# Design review of a minibinder against bacterial thioredoxin

The target was bacterial thioredoxin.

Target sequence: MNEPININEASFERAVIQSPIPVLVDFWAPWCGPCKMIGPVLEEIAKEGDGRYRVTKVNVDDDPALQQRFEIRGVPTLLFFSGGQLRDQIVGAAAKKVIVEKLENLLASAASSAAPL

Starting binder: DDDDDYIEYDHKFKLDGETFTVRNALDLDDDEAVTVFHIRTRRGRKYEISVKARRIRGRDVEAYIKKIKRLDDQ

In silico complex, binder last:
Amino acid sequence: MNEPININEASFERAVIQSPIPVLVDFWAPWCGPCKMIGPVLEEIAKEGDGRYRVTKVNVDDDPALQQRFEIRGVPTLLFFSGGQLRDQIVGAAAKKVIVEKLENLLASAASSAAPL
Amino acid sequence: DDDDDYIEYDHKFKLDGETFTVRNALDLDDDEAVTVFHIRTRRGRKYEISVKARRIRGRDVEAYIKKIKRLDDQ
């Protein structure tokens, strides 16, 4: 998928936990200025990833269950999943380079684990 | 090698009787950065938080609250 995908509790398991590729989850809120500032960065990341990783967004005002499940206390919060497991997180706005490097690290780790002999 | 491109840090602070933890990263190309985020406390109050992270030495990062601004709920 070349664009961020809006998800919620009903779609979270399929979109994030059962994903065969790393997933970035952006928890955001409509009242959050910094959340809106990173939006274009996330669109670039999704496009440049070209299907190697997935970018998703959760509106915390519309999804208290996911907010509670992951104890989201601040927005934006970026959660990084791979293999159905939470691997990393960032609270607050972050540089595109940092976000991309964390995603690429997950890709590299998955490749190493997938082919042990 | 890839961990040389940024330094992770966290910072804990209290606001409205609650403890918050910020986890972020400083790009090694930068000596400092400011990250901005919004929180909502259990009492329903919203704040804009600015945290400054500064590289001290090697891979040591110091982080502190630069600014706290209570947001209008209207």

All structures and outcomes described here were predictions, and statements about binding reflect the computed quality of the interface, with no experiment behind them.

## Step 1: L15V and H38A

Binder Leu15, in strand 1, had no lasting contact with the target. Binder His38, in strand 3, lay against target Trp31, Cys32 and Pro34 and shared a backbone hydrogen bond with target Val75.

The variant outperformed the starting design in silico, and both mutations were carried forward. Ala38 gave up Pro34 but kept the other contacts, while binder Arg23 gained packing against target Val91. A small side chain may have let strand 3 settle more comfortably against the target backbone, although a contribution from L15V could not be excluded.

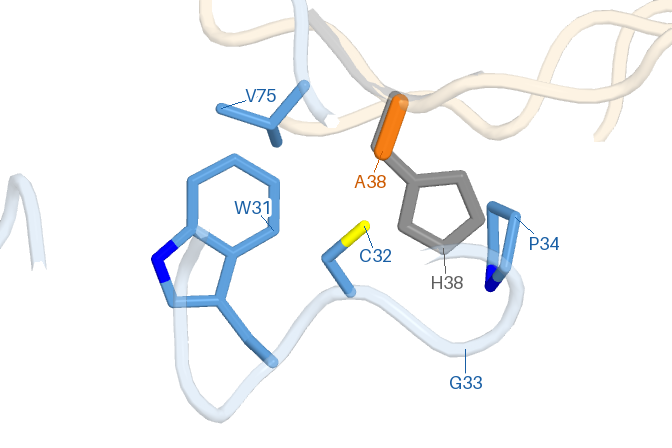
H38A with target Trp31, Cys32, Pro34 and Val75, showing the old side chain in gray, the new one in orange and the target residues in blue. The close-ups each come from a single predicted structure, whose polar contacts are dashed; the text goes by what most predictions agree on, which may be fewer bonds.

## Step 2: A38R and A63V

Arginine replaced binder Ala38 beside target Trp31 and Cys32, and valine replaced binder Ala63, which sat outside the interface in strand 5.

This pair underperformed the best design so far in silico and was dropped. Arg38 kept alanine's contacts, reached target Pro34 and hydrogen bonded to the Trp31 backbone. However, binder Arg23 lost its hydrogen bond to target Gln89 and its packing against Val91. Bulk at position 38 may have bought local contacts at the expense of the wider fit.

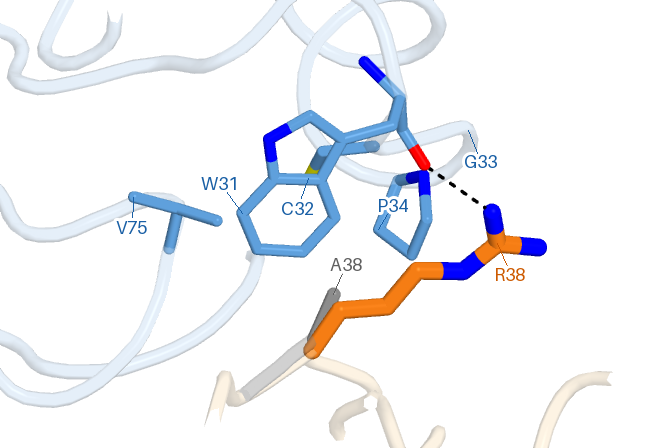
A38R beside target Trp31, Cys32, Pro34 and Val75.

## Step 3: K46V and E48F

Both mutations fell in binder strand 4, where Lys46 rested against target Trp31 and Glu48 only grazed target Gly33 and Pro34.

In silico, the variant underperformed by a wide margin and was discarded. It could not be placed reliably on the target, so no contacts were available to explain the result. Valine may have been too short to cover Trp31, or phenylalanine too large for its site.

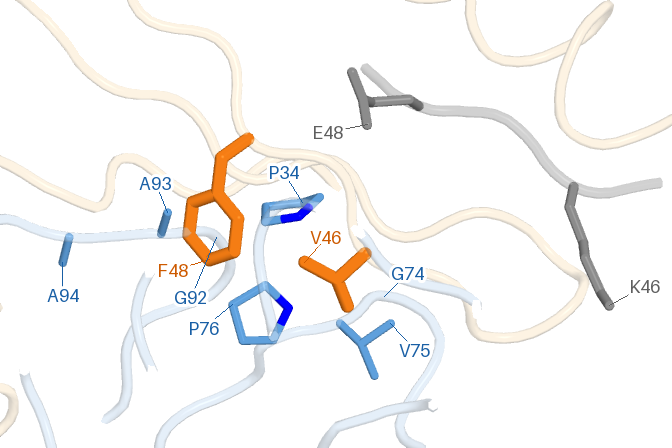
E48F and K46V overlaid on the earlier design's pose, with target Pro34, Val75, Pro76 and Ala93.

## Step 4: A25S and F37M

Binder Ala25, in strand 2, touched target Val98, and binder Phe37, in strand 3, lay over target Val91 and Gly92.

With serine and methionine in their places, the design heavily underperformed in silico and was not kept. Met37 retained the same partners, but Ser25 hardly reached Val98. Binder Tyr6 also lost its packing against target Lys102, and binder Arg23 came away from target Gln89. A polar hydroxyl probably suited the valine surface poorly, though methionine's flexibility could also have mattered.

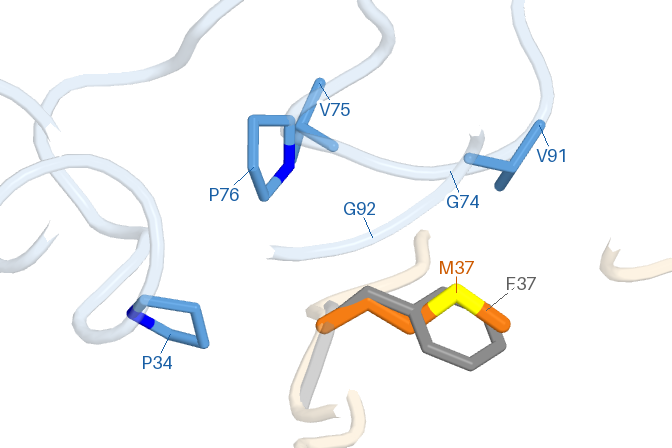
F37M among target Pro34, Val75, Pro76, Val91 and Gly92.

## Step 5: D27N and A38L

D27N removed the charge from a strand 2 residue that formed a salt bridge with target Lys97. A38L enlarged the side chain facing target Trp31 and Cys32.

The result underperformed in silico, leaving the best design so far unchanged. Asn27 merely brushed target Ala95, Lys97 and Val98, while Leu38 added contact with target Pro34. The missing salt bridge was a plausible cause, as was renewed bulk at position 38.

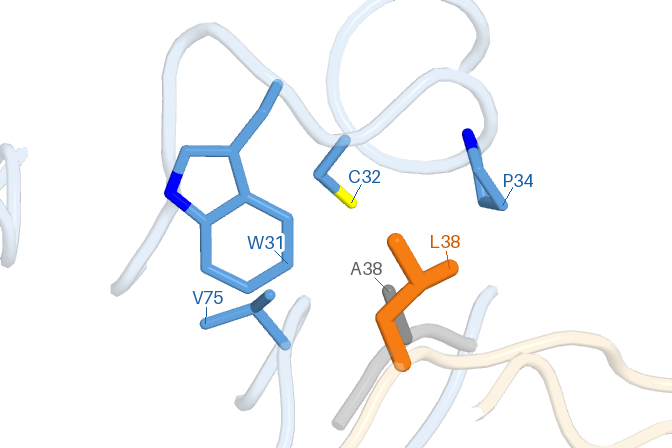
A38L with target Trp31, Cys32, Pro34 and Val75.

## Step 6: R23K and I56E

Binder Arg23, in strand 2, lay along target Gln89 and Val91, hydrogen bonding to the former and pairing backbones with the latter. Binder Ile56, in strand 4, had no stable target partner.

The variant ran about level with the best design so far in silico and was not adopted. Lys23 preserved the packing and backbone pairing without the Gln89 hydrogen bond. This suggested that the bond was dispensable when a long, positively charged side chain remained.

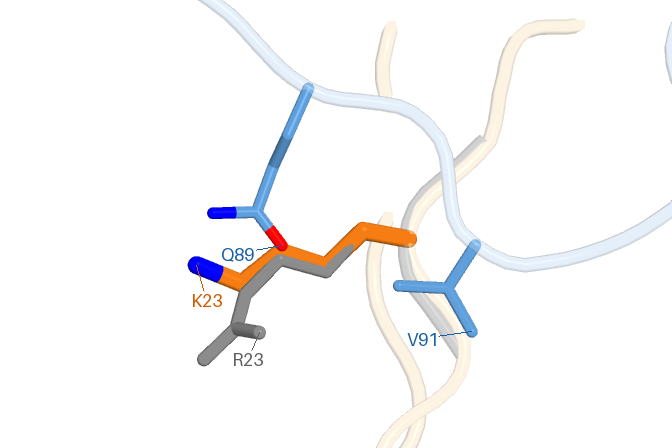
R23K beside target Gln89 and Val91.

## Step 7: T35Y and V36H

These neighbors in binder strand 3 both hydrogen bonded to the backbone of target Ala93, and Val36 also touched target Pro34.

The double mutant underperformed in silico and was set aside. His36 maintained valine's contacts, but Tyr35 lost the hydrogen bond, and binder Arg23 and Phe37 stopped packing against target Val91. The larger rings probably fitted poorly where the two chains ran close together.

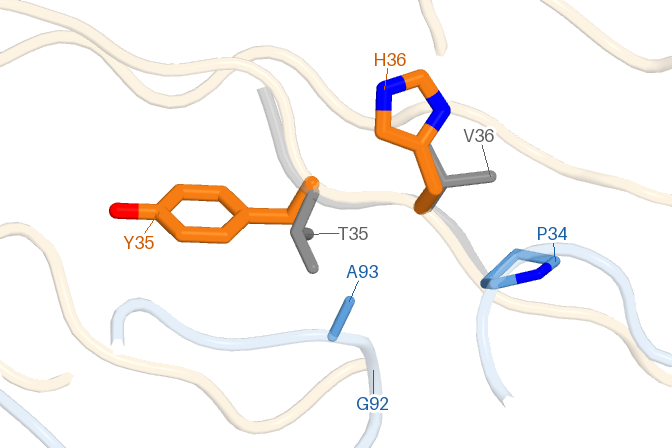
V36H and T35Y with target Pro34, Gly92 and Ala93.

## Step 8: D27A and D29Y

Binder Asp27 and the nearby loop residue Asp29 each formed a salt bridge with target Lys97.

Replacing both gave a design that underperformed badly in silico, so the aspartates stayed. Ala27 and Tyr29 made only glancing contacts around target Ala95, and binder Arg23 lost its packing against target Gln89 and Val91. New contact between binder Val22 and Val91 did not compensate. The likeliest explanation was that Lys97 had lost its acidic partners.

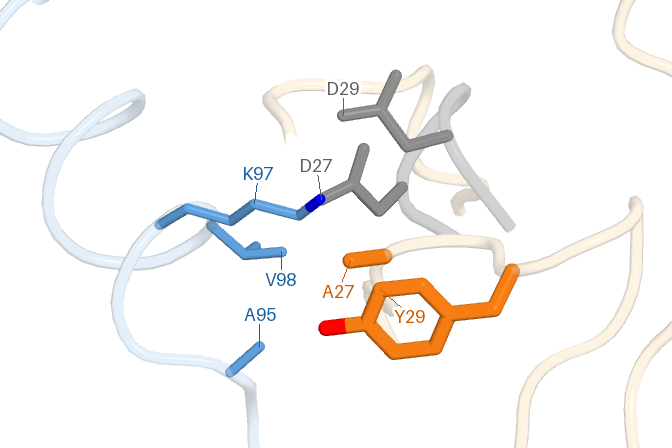
D27A and D29Y near target Ala95, Lys97 and Val98.

## Step 9: F20W and R23V

In binder strand 2, tryptophan replaced Phe20, which leaned on target Arg73. Valine replaced Arg23 alongside target Gln89 and Val91.

The combination strongly underperformed in silico and was rejected. No dependable binding arrangement emerged. Either the larger ring or the shorter, branched side chain could have disturbed strand 2, and this step could not separate them.

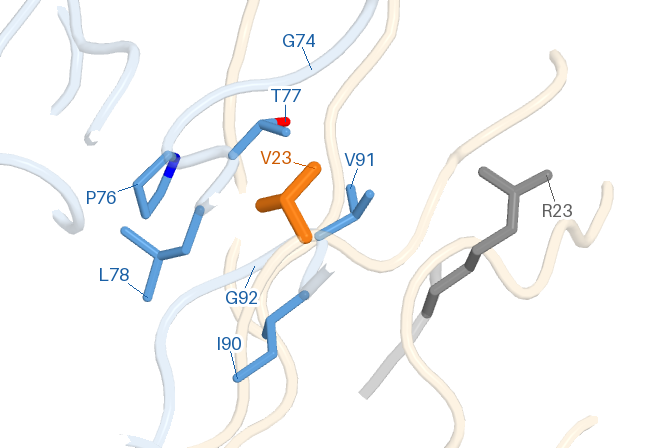
R23V superimposed on the earlier design's pose, with target Gly74, Pro76, Ile90 and Val91.

## Step 10: E18L and K46Q

Binder Glu18, in strand 2, made a salt bridge with target Arg73, while binder Lys46 covered target Trp31.

These mutations underperformed in silico and were not carried forward. Gln46 still lay against Trp31, but Leu18 scarcely met Arg73. The salt bridge from binder Asp29 to target Lys97 was among the losses elsewhere. Removing the charge opposite Arg73 seemed the more direct cause, although the lysine's charge may also have counted.

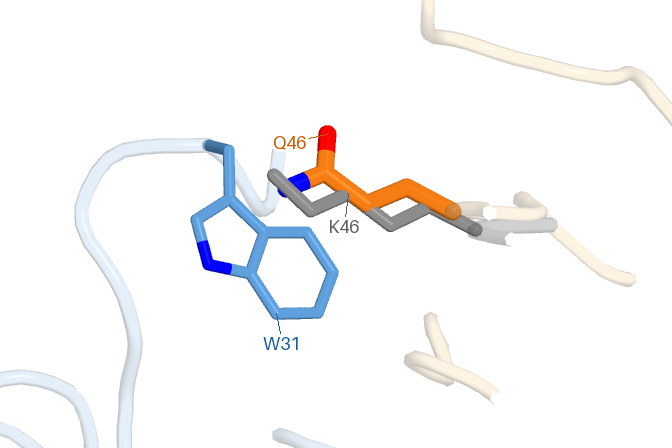
K46Q beside target Trp31.

## Step 11: Y6N and A38G

Binder Tyr6, in strand 1, spread across Val98, Glu101 and Lys102 of a target helix and hydrogen bonded to Lys102. Binder Ala38 presented its methyl group to target Trp31 and Cys32.

Shrinking both made the design underperform severely in silico, and neither mutation was kept. Asn6 offered only a hydrogen bond to target Glu101, and Gly38 only the backbone bond to target Val75. Lost packing probably explained the decline, with each site's share unknown. Glycine may also have loosened the strand.

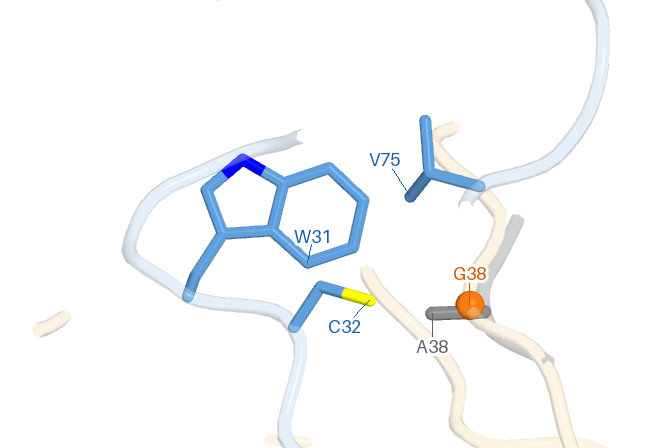
A38G with target Trp31, Cys32 and Val75.

## Step 12: V22I and K46R

Binder Val22, in strand 2, skimmed target Val91, and binder Lys46 lay against target Trp31.

Performance in silico was essentially unchanged, and the best design so far stood. Ile22 remained marginal, Arg46 kept the Trp31 contact, and binder Phe37 picked up target Gly74. Either long, basic side chain appeared able to cover the tryptophan ring.

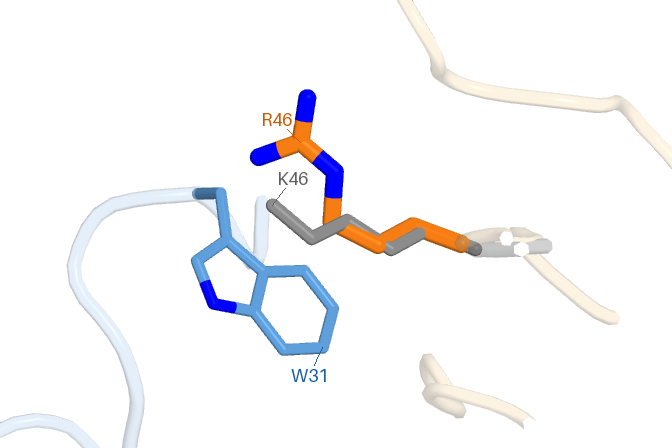
K46R beside target Trp31.

## Step 13: D5S and F37L

Binder Asp5, in the N-terminal loop, made a backbone hydrogen bond to target Glu101 but also pressed a negative charge against that acidic residue. Binder Phe37 covered target Val91 and Gly92.

This variant outperformed the best design so far in silico and replaced it. Ser5 kept the backbone bond and added a further hydrogen bond to Glu101. Leu37 lightly touched target Pro34, Gly74, Val75, Pro76, Val91 and Gly92, while binder Asn24 lost its bond to the Val91 backbone. Exchanging repulsion for a hydrogen bond was the clearest chemical rationale, but neither mutation was tested alone.

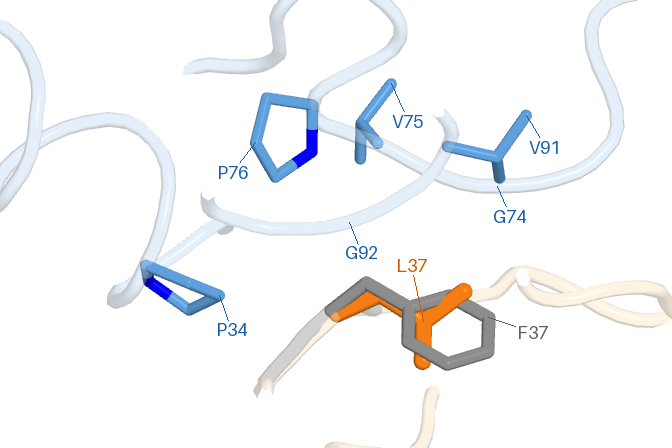
F37L among target Pro34, Gly74, Val75, Pro76, Val91 and Gly92.

## Step 14: R23V and A63V

On the updated design, valine replaced both binder Arg23, which still ran along target Gln89 and Val91, and binder Ala63, outside the interface.

The pair underperformed sharply in silico and was dropped. Val23 kept the same packing partners and backbone bond, so local contacts did not explain the decline. Farther away, binder Asp4 lost its hydrogen bond to target Asn105, and binder Ser5 its backbone bond to target Glu101, suggesting a shift at the N-terminus.

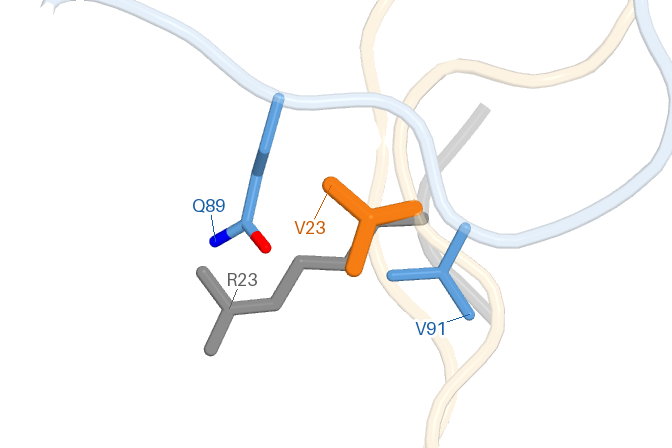
R23V beside target Gln89 and Val91.

## Step 15: R23V and R42K

R23V, opposite target Gln89 and Val91, was combined with a mutation of binder Arg42, a loop residue close to the similarly charged target Arg73.

The variant greatly underperformed in silico and was discarded. Its position on the target was too uncertain to assign contacts. Suspicion fell on Val23, which it shared with the variants in steps 9 and 14.

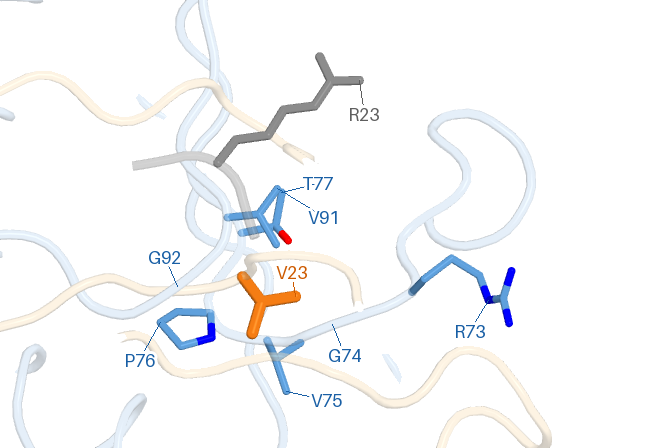
R23V laid over the earlier design's pose, with target Arg73, Val75, Pro76 and Val91.

## Step 16: L26I and R42K

Binder Arg42, near target Arg73, again became lysine. Isoleucine replaced binder Leu26, a strand 2 residue without persistent target contact.

This design roughly matched the best design so far in silico and was not retained. Lys42 no longer stayed near Arg73, and binder Asp29 lost its salt bridge to target Lys97. The apparent tolerance of R42K pointed to R23V as the main liability in step 15.

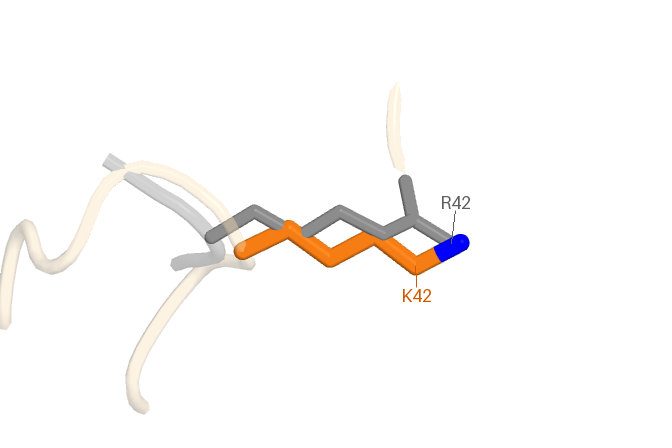
R42K, with no target residue near enough to be drawn.

## Step 17: D4P and R23V

Binder Asp4, in the N-terminal loop, hydrogen bonded to target Asn105 and sat near the negative charge of target Glu101. It became proline, while binder Arg23, beside target Gln89 and Val91, became valine.

The variant underperformed by a large margin in silico and was rejected. No trustworthy complex was predicted. Proline may have contributed, but every design containing Val23 had fared very poorly, whatever the accompanying mutation.

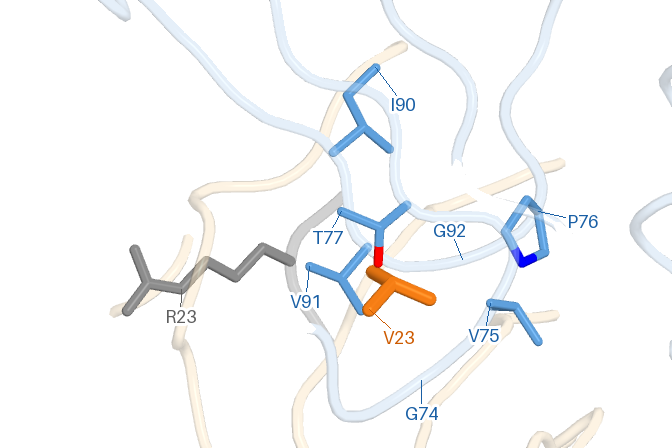
R23V overlaid on the earlier design's pose, with target Val75, Pro76, Ile90 and Val91.

## The final design

The best design overall came from step 13 and carried D5S, L15V, F37L and H38A. It far outperformed the starting design in silico, and its interface was predicted with confidence.

Final sequence: DDDDSYIEYDHKFKVDGETFTVRNALDLDDDEAVTVLAIRTRRGRKYEISVKARRIRGRDVEAYIKKIKRLDDQ

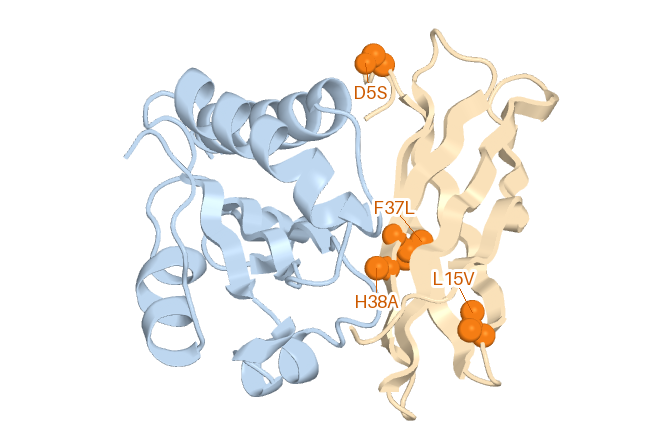
The final complex, with the target in pale blue, the binder in pale orange and the side chains that differ from the start as orange spheres.

## What the predictions favored

The modelled interface rested on backbone hydrogen bonds from binder positions 23, 36 and 38 to target Val91, Ala93 and Val75, respectively. Because mutations came in pairs, the side-chain preferences around these bonds remained inferences.

At binder position 23, the predictions favored a long, basic residue, arginine or lysine, and consistently disfavored valine. Alanine did best at 38, apparently large enough to meet target Trp31 and Cys32 without crowding them. Compact threonine and valine were preferred to rings at binder positions 35 and 36. Leucine at 37 was part of an improvement, whereas methionine was part of a large decline.

Around this core, the predictions favored complementary charges: acidic binder residues at 27 and 29 for target Lys97, glutamate at 18 for target Arg73, and a neutral hydrogen bond donor at 5 for target Glu101. They also favored keeping binder Tyr6 and Ala25 against the target helix, and lysine or arginine at 46 over target Trp31. The changes to avoid were valine at 23, bulk or glycine at 38, the K46V and E48F pair, removal of the acids facing the target's basic residues, and small polar replacements for the residues packed against its helix.